# Editing a nanobody against an ABM domain-containing protein from Venturia

Target, the Venturia ABM domain-containing protein: MSTQSTIHITFELPPKSLPKFYNALKTLQQHVIAEPECVYFNCFELPKQPGKVRIVKIWNQDKKWRKEAQARKSYYEPFMRVVNALETKPKKVEALQPIEGFYFGR

Starting nanobody, numbered sequentially along the chain: QVQLQESGGGLVQAGGSLRLSCAASGNIFRIYTMGWYRQAPGKEREFVAAINPNGNTDYADSVKGRFTISRDNAKNTVYLQMNSLKPEDTAVYYCASLWGDYWGQGTQVTVSS

The predicted pose of the binder on its target:
Amino acid sequence: MSTQSTIHITFELPPKSLPKFYNALKTLQQHVIAEPECVYFNCFELPKQPGKVRIVKIWNQDKKWRKEAQARKSYYEPFMRVVNALETKPKKVEALQPIEGFYFGR
Amino acid sequence: QVQLQESGGGLVQAGGSLRLSCAASGNIFRIYTMGWYRQAPGKEREFVAAINPNGNTDYADSVKGRFTISRDNAKNTVYLQMNSLKPEDTAVYYCASLWGDYWGQGTQVTVSS
């Protein structure tokens, strides 16, 4: 069993800003998935809620490691600057504690 | 390396005001959304307010119109101005940066009837 940390981030953006947001996100995604500790990265729309977008990331390291590693990774800054200028409300971040025994991925 | 320290809590009469401060150290302040959460005895921690680096804000319905979140980027400090306080606002108030899951130690706010 490995210790994991799961992060959900929900953004609220003007729908017309979504192309700019997705361009910035694609660049961020390439950096994140290149990290060996990244287990999962995906981006979702919320049905019938235009402009609401959710990122899910799973790391194969605990919350302490993630906080320390993230503080040192400068590649988040360009993405954050774009999002901070576009979002209509501050993004919502939820750290989730995995329950042992339920993970399955193909 | 990142530390958040709340101050400004205390005892206040219903209808009164308090201003909470949160001093942030480290490099997270300039790019991350900062927020205030609170936890009353026997209840789950709940969202109060958030502010992004560009000044966009969000508030819980229960505090909207009474509380104002602000930030001073030069001082790496976030504020929560709490007006028209009610006994229901009694709680420990926490400053947080949720992208990095950093939390302060909390400051007690007690509102007497």
């Amino acid at each position: 069993m490995s210790t994991q940390s799961t992060i959900h981030i929900t953004f609220e953006l003007p729908p017309k800003s979504l192309p700019k947001f997705y361009n910035a996100l694609k660049t961020l995604q390439q950096h994140v998935i290149a990290e060996p500790e990244c287990v999962y990265f995906n981006c979702f729309e919320l049905p019938k809620q235009p402009g609401k977008v959710r990122i899910v990331k799973i790391w194969n390291q605990d919350k302490k490691w993630r906080k320390e590693a993230q503080a040192r990774k400068s590649y988040y800054e360009p993405f954050m600057r774009v999002v901070n200028a576009l979002e209509t409300k501050p993004k919502k971040v939820e750290a989730l504690q995995p329950i042992e025994g339920f993970y399955f991925g193909r | 390396q990142v530390q958040l320290q709340e101050s400004g809590g205390g005892l206040v009469q219903a209808g009164g005001s308090l201003r909470l401060s949160c001093a942030a150290s480290g490099n997270i302040f300039r790019i991350y959304t900062m927020g205030w959460y609170r936890q009353a005895p026997g209840k789950e921690r709940e969202f109060v307010a958030a502010i992004n680096p560009n000044g966009n804000t969000d508030y819980a319905d229960s505090v909207k119109g009474r509380f104002t979140i602000s930030r001073d980027n030069a001082k790496n400090t976030v504020y929560l101005q709490m007006n028209s306080l009610k006994p229901e606002d009694t709680a420990v108030y926490y400053c947080a940066s949720l992208w990095g899951d950093y939390w302060g130690q909390g400051t007690q706010v007690t509102v007497s009837s």

Every structure and binding outcome here comes from prediction, and none has been measured.

## Design 1: I51->P + G100->L

Problem: Would I51->P + G100->L be a step backward for this binder?

Solution: Yes, predicted binding worsens, and the starting nanobody remains the incumbent, the best design so far. In CDR3, L100 packs against target Q70 and A71 and makes a backbone hydrogen bond to target R66, whereas glycine only grazes target K67. However, the pose shifts, and binder I31 loses its hydrogen bond to target N84. Proline may distort CDR2, though the edits are not tested apart.

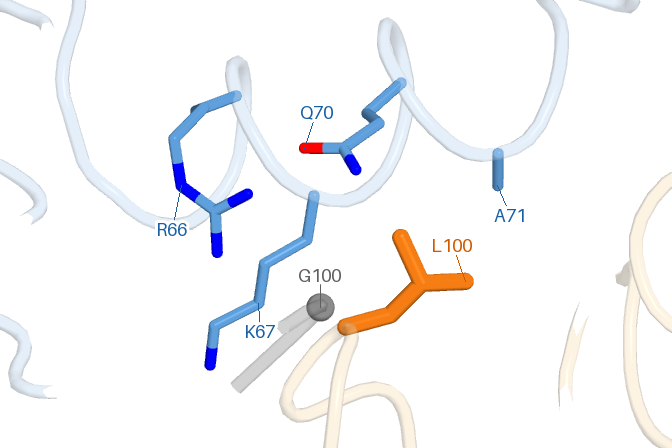
G100->L beside target R66, K67, Q70 and A71, with the old side chain gray, the new one orange and target residues blue. Here and below, any dashes link polar atoms that lie close in one sampled model; only those that persist from model to model count as bonds in the text.

## Design 2: A50->G + Y102->R

Problem: Is the A50->G + Y102->R variant predicted to bind more tightly than the incumbent?

Solution: No, less tightly. Glycine removes the CDR2 methyl group that rests on target P90. In CDR3, Y102 packs against target K67 and hydrogen-bonds to its backbone, while arginine only skims it. Either loss could explain the decline.

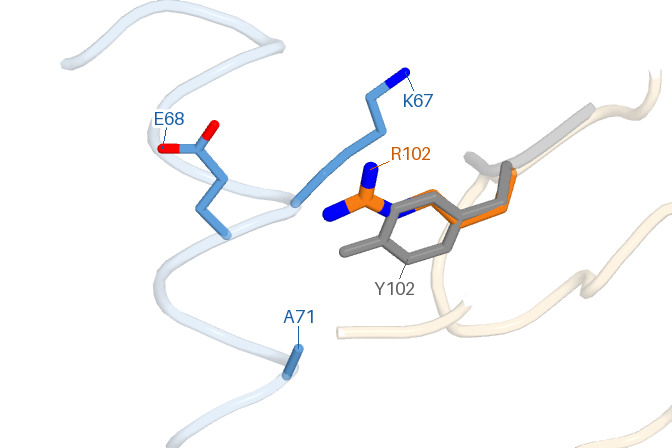
Y102->R near target K67, E68 and A71.

## Design 3: I51->V + N56->F + D101->S

Problem: True or false: compared with the incumbent, I51->V + N56->F + D101->S changes binding very little.

Solution: False; predicted binding deteriorates sharply, and no reliable pose emerges. In the incumbent's CDR2, I51 hardly meets the target, while N56 hydrogen-bonds to the backbone of target E87, which a phenyl ring cannot do. Serine also removes the charge behind CDR3's salt bridge with target K63. No single edit can be blamed.

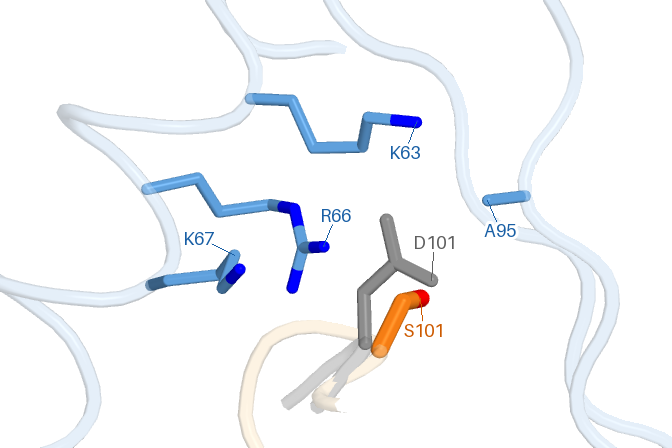
D101->S laid onto the incumbent's pose, near target K63, R66 and K67.

## Design 4: R30->Y + N54->Y

Problem: Does R30->Y + N54->Y compromise binding relative to the incumbent?

Solution: Yes, it severely compromises predicted binding, leaving the binder's placement uncertain. Tyrosine cannot reproduce the salt bridge from CDR1's R30 to target E77, and it may be too bulky where CDR2's N54 lies against target N84.

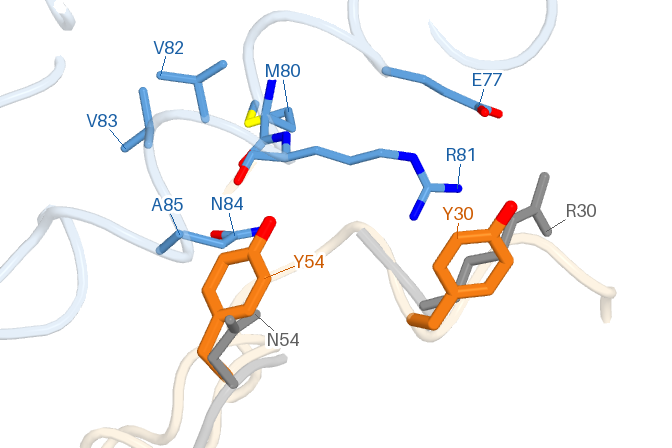
R30->Y + N54->Y overlaid on the incumbent's pose, with target E77, R81 and N84.

## Design 5: I31->M + N52->R + G100->P

Problem: Hypothetically, would I31->M + N52->R + G100->P make this binder worse at binding the target or better?

Solution: Far worse, by prediction, with no dependable pose. The incumbent's I31, in CDR1, packs against target E77 and M80. Its N52, in CDR2, hydrogen-bonds to target E87 and the backbone of target N84. Arginine is probably too long for that arrangement, although methionine's different shape or a proline constraining CDR3 could also contribute.

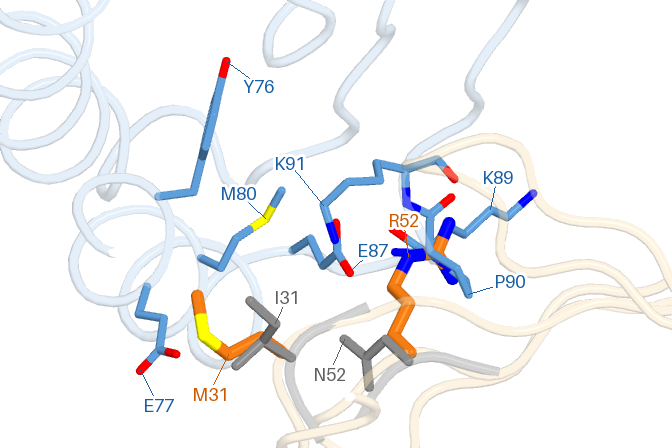
I31->M + N52->R placed on the incumbent's pose, among target E77, M80, E87 and P90.

## Design 6: G100->E

Problem: Would G100->E be a step backward for this binder?

Solution: No, it is a predicted step forward and becomes the incumbent. Where glycine grazes target K67, glutamate lightly brushes target R66, K67, A71 and R72. Its CDR3 neighbor W99 gains a hydrogen bond to the backbone of target A71 while giving up packing on target Q70 and K91. Negative charge may suit this basic patch, but no salt bridge forms there, so simply having a side chain may be what settles the loop.

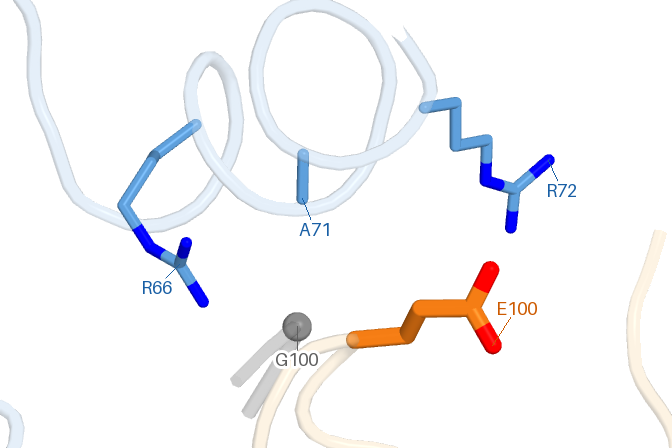
G100->E beside target R66, A71 and R72.

## Design 7: N54->K + D58->G

Problem: Is the N54->K + D58->G variant expected to bind more tightly than the incumbent?

Solution: No, much less tightly. In CDR2, glycine forfeits D58's salt bridge with target K92 and its packing on target P90, while K54 loosens the contact with target N84. Both edits make the loop more positive, probably a poor match for the target lysines near binder position 58.

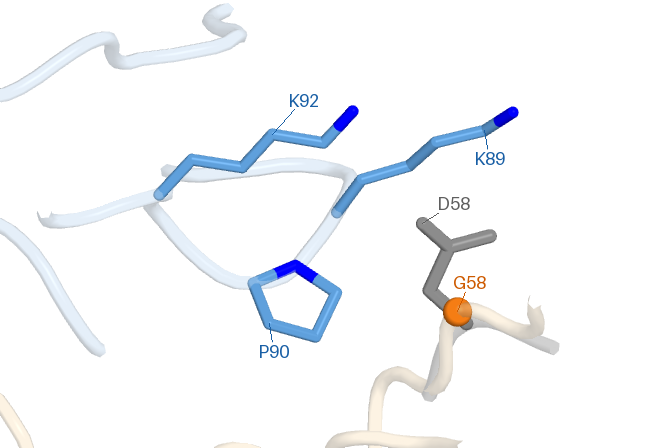
D58->G near target K89, P90 and K92.

## Design 8: T33->S + E100->L

Problem: True or false: compared with the incumbent, T33->S + E100->L changes binding very little.

Solution: False; predicted binding improves, and both edits carry forward. In CDR3, leucine packs against target A71, which glutamate only brushes. In CDR1, serine gives up threonine's packing on target P90. A nonpolar match between leucine and alanine plausibly explains the gain, though it is not isolated. Leucine's presence here also casts suspicion on the proline in design 1.

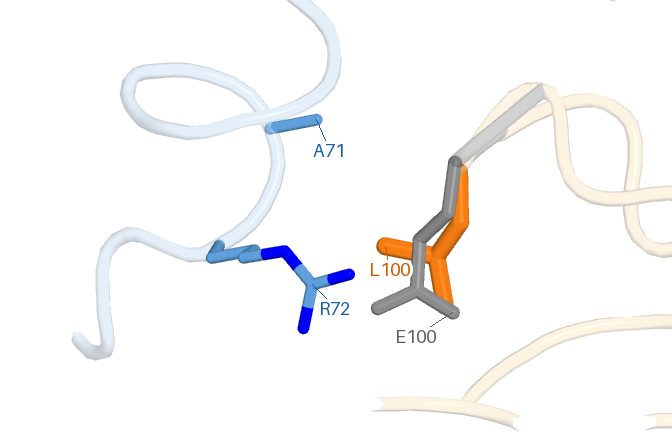
E100->L beside target A71 and R72.

## Design 9: I31->V + N52->Y

Problem: Does I31->V + N52->Y compromise binding relative to the incumbent?

Solution: Yes, predicted binding suffers greatly, and the complex cannot be modelled with confidence. Valine shortens the CDR1 side chain lying on target E77 and M80. Tyrosine puts a large ring where CDR2's N52 hydrogen-bonds to target N84 and E87. As in design 5, these positions change together, so their effects stay entangled.

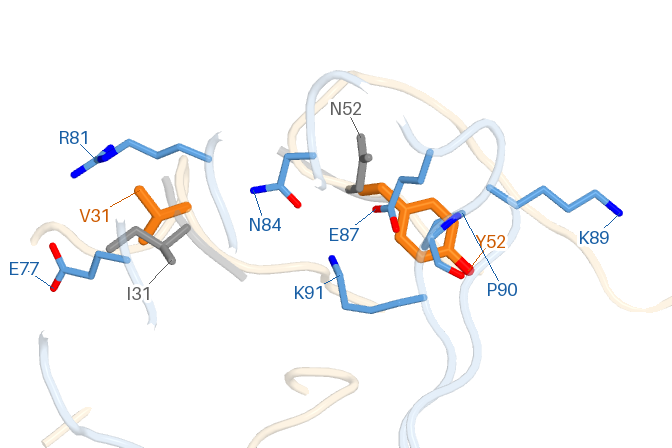
I31->V + N52->Y laid onto the incumbent's pose, with target E77, N84, E87 and P90.

## Design 10: N52->M + P53->N + T57->W

Problem: Hypothetically, would N52->M + P53->N + T57->W make this binder worse or better?

Solution: Much worse in prediction, with no trustworthy pose. All the edits fall in CDR2. Methionine lacks N52's hydrogen-bonding amide, asparagine replaces the rigid proline resting on target N84, and tryptophan adds bulk where T57 skims target T88, K89 and P90. Any of these might unseat the loop.

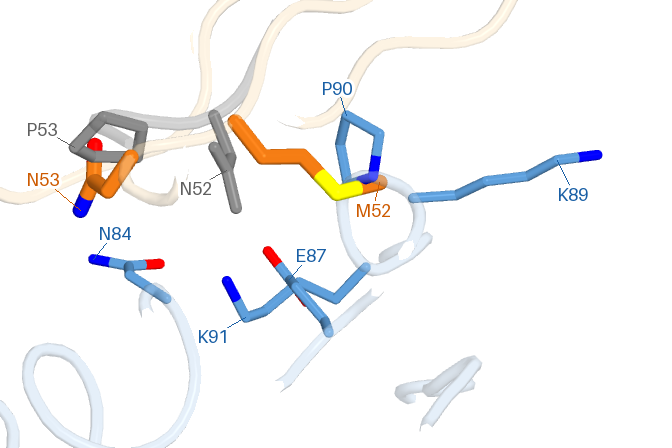
N52->M + P53->N overlaid on the incumbent's pose, near target N84, E87 and P90.

## Design 11: M34->I + N56->R + Y102->H

Problem: Would M34->I + N56->R + Y102->H be a step backward for this binder?

Solution: No, it is a step forward in predicted binding, and all three edits join the incumbent. In CDR2, R56 keeps asparagine's hydrogen bond to the backbone of target E87 and its packing on target T88, and the longer side chain also lies against target K89. CDR1 position 34 has no stable target contact before or after, and CDR3's H102 loses tyrosine's packing on target K67. Arginine offers the most visible explanation, but the other edits may help indirectly.

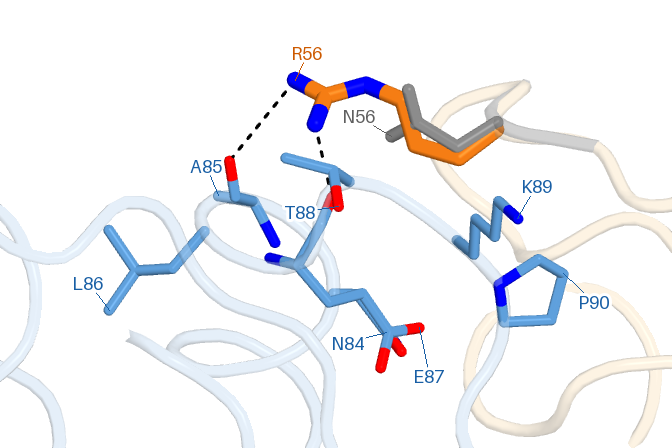
N56->R alongside target E87, T88 and K89.

## Design 12: D101->S

Problem: Is the D101->S variant predicted to bind more tightly than the incumbent?

Solution: No, about as tightly, so the incumbent keeps D101. Serine still packs against target K67, though the backbone hydrogen bond to it disappears. Neither that bond nor the negative charge seems essential in this version of CDR3, which hints that design 3 suffers from its other edits.

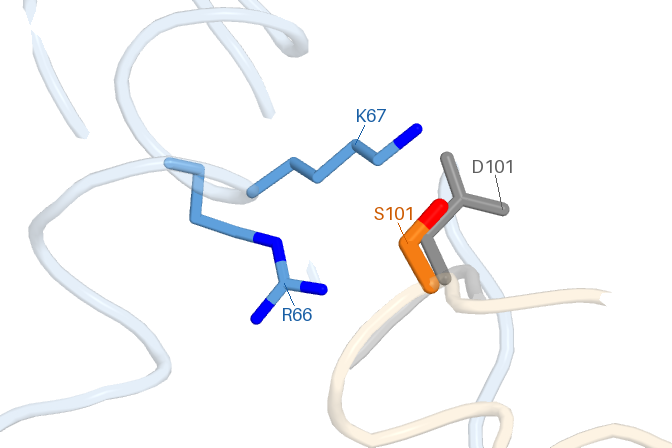
D101->S beside target R66 and K67.

## Design 13: P53->E + R56->M + T57->I

Problem: True or false: compared with the incumbent, P53->E + R56->M + T57->I changes binding very little.

Solution: False; computed binding deteriorates steeply. This happens even though E53 adds a salt bridge with target R81 and a hydrogen bond to target N84. Elsewhere in CDR2, M56 packs along the target loop but loses the hydrogen bond to the target E87 backbone, I57 has no lasting contact, and D58 loses its salt bridge with target K92. These losses, perhaps along with that of proline's rigidity, appear to outweigh the gains.

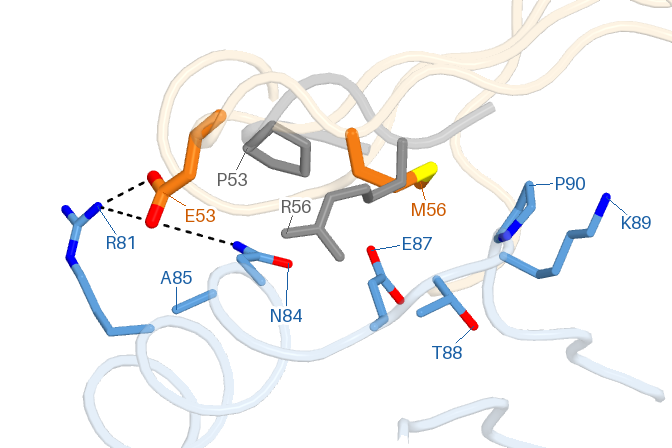
P53->E + R56->M among target R81, N84, E87, T88 and K89.

## Design 14: R56->N + L100->G

Problem: Does R56->N + L100->G compromise binding relative to the incumbent?

Solution: Yes, modelled binding is heavily compromised. Both edits restore starting residues. In CDR2, N56 keeps packing on target T88 but loses arginine's contacts with target E87 and K89. In CDR3, glycine gives up packing on target A71, and binder W99 loses its hydrogen bond to that residue's backbone. This supports R56 and L100 as a pair without ranking them.

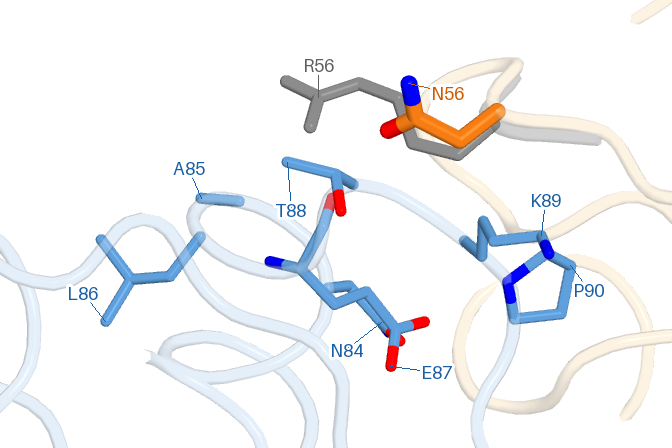
R56->N alongside target E87, T88 and K89.

## Design 15: I31->K + R56->D

Problem: Hypothetically, would I31->K + R56->D make this binder worse or better?

Solution: Far worse, according to the prediction, and no convincing pose remains. Lysine brings a positive charge to where CDR1's I31 packs against target E77, M80 and R81. In CDR2, aspartate is short and cannot donate arginine's hydrogen bond to the backbone of target E87. Either mismatch could be responsible.

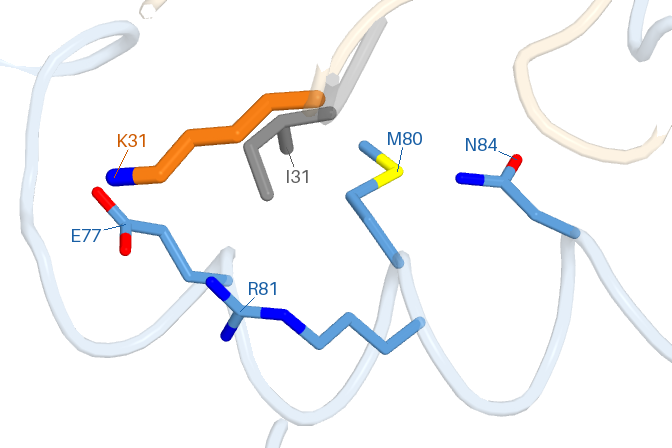
I31->K placed on the incumbent's pose, near target E77, M80, R81 and N84.

## Design 16: A50->V + R56->Q + L98->W

Problem: Would A50->V + R56->Q + L98->W be a step backward for this binder?

Solution: Yes, predicted binding worsens drastically, and the pose is left unresolved. In CDR2, valine may crowd target P90 where alanine fits, and glutamine has less reach than arginine along target T88 and K89. In CDR3, L98 only grazes target R66 and V93, but light contact need not mean there is room for tryptophan.

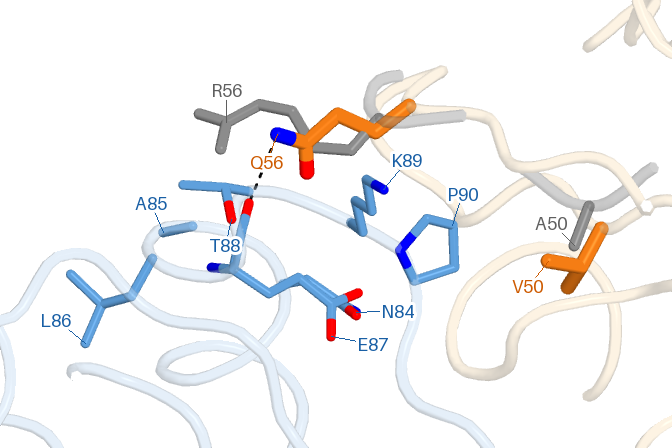
A50->V + R56->Q with target E87, T88, K89 and P90.

## Design 17: P53->L + N54->L

Problem: Is the P53->L + N54->L variant expected to bind more tightly than the incumbent?

Solution: No, less tightly. Both CDR2 leucines preserve packing on target N84, and L54 also reaches target A85, so the contacts do not explain the decline. Proline and asparagine often favor turns and may support this loop's shape better.

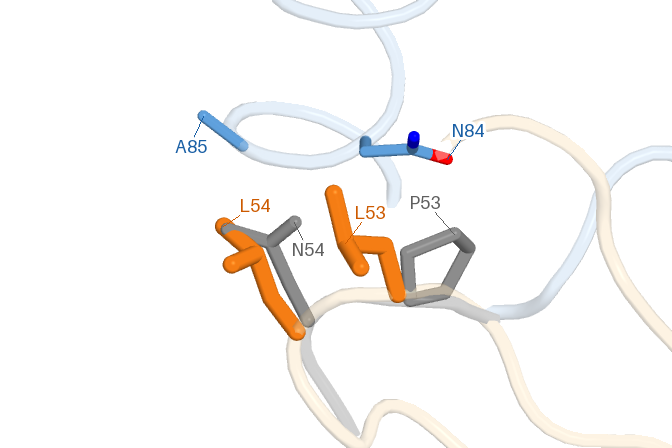
P53->L + N54->L beside target N84 and A85.

## Design 18: N52->T

Problem: True or false: compared with the incumbent, N52->T changes binding very little.

Solution: False; predicted binding deteriorates. Threonine packs against target E87 and P90 but loses asparagine's hydrogen bonds to target E87 and the target N84 backbone. Binder N54 picks up the latter bond, yet binder R56 loses its hydrogen bond to target E87, and binder D58 its salt bridge with target K89. This lone edit suggests that N52 helps organize CDR2's wider polar network.

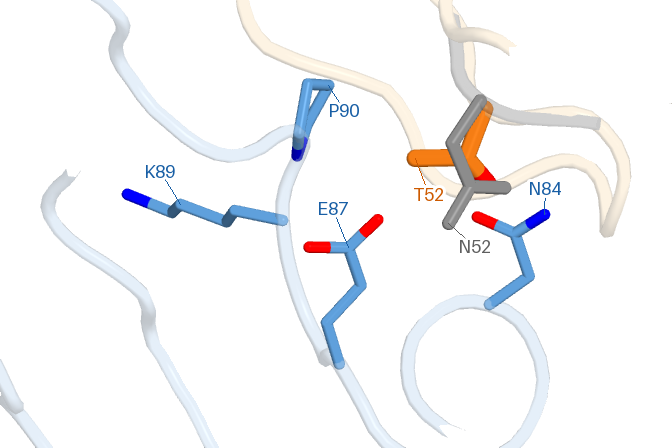
N52->T among target N84, E87, K89 and P90.

## The final design: T33->S + M34->I + N56->R + G100->L + Y102->H

The best overall is design 11, built on designs 6 and 8. It is predicted to bind far better than the starting nanobody, and its interface is modelled with confidence.

Final sequence: QVQLQESGGGLVQAGGSLRLSCAASGNIFRIYSIGWYRQAPGKEREFVAAINPNGRTDYADSVKGRFTISRDNAKNTVYLQMNSLKPEDTAVYYCASLWLDHWGQGTQVTVSS

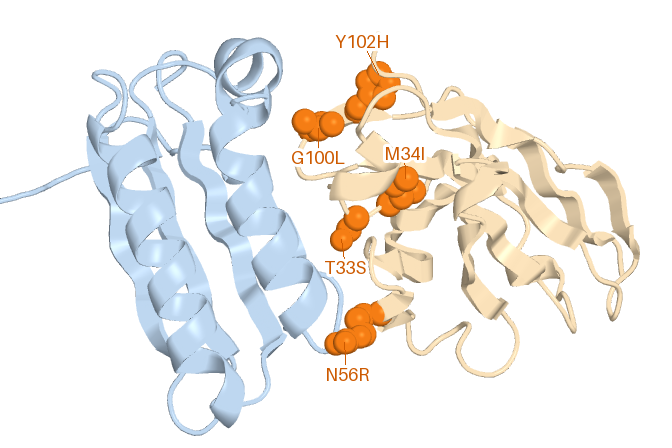
The whole final complex, with the target pale blue, the binder pale orange and side chains that differ from the start as orange spheres.

## What this target wants from a binder

Along the target stretch from N84 to K92, the predictions favor a CDR2 with well-placed polar groups. Binder N52 supplies a compact amide for target N84 and E87, binder R56 a long hydrogen-bond donor for the target E87 backbone, and binder D58 an acid for target K89 and K92. The binder's small A50 fits against target P90, while its P53 and N54 rest on target N84.

Against the target's helices, they favor nonpolar packing: binder I31 on target E77, M80 and R81, and binder L100 on target A71. Binder W99 contacts target I9, Y76 and M80 and looks central, though no edit tests it. Binder position 101 accepts either aspartate or serine.

The predictions disfavor replacing binder N52 or leaving glycine at position 100, both judged from single edits. Combined edits argue more tentatively against a charge at binder position 31, bulky residues at 53 and 54, and losing the donor at 56 or the acid at 58.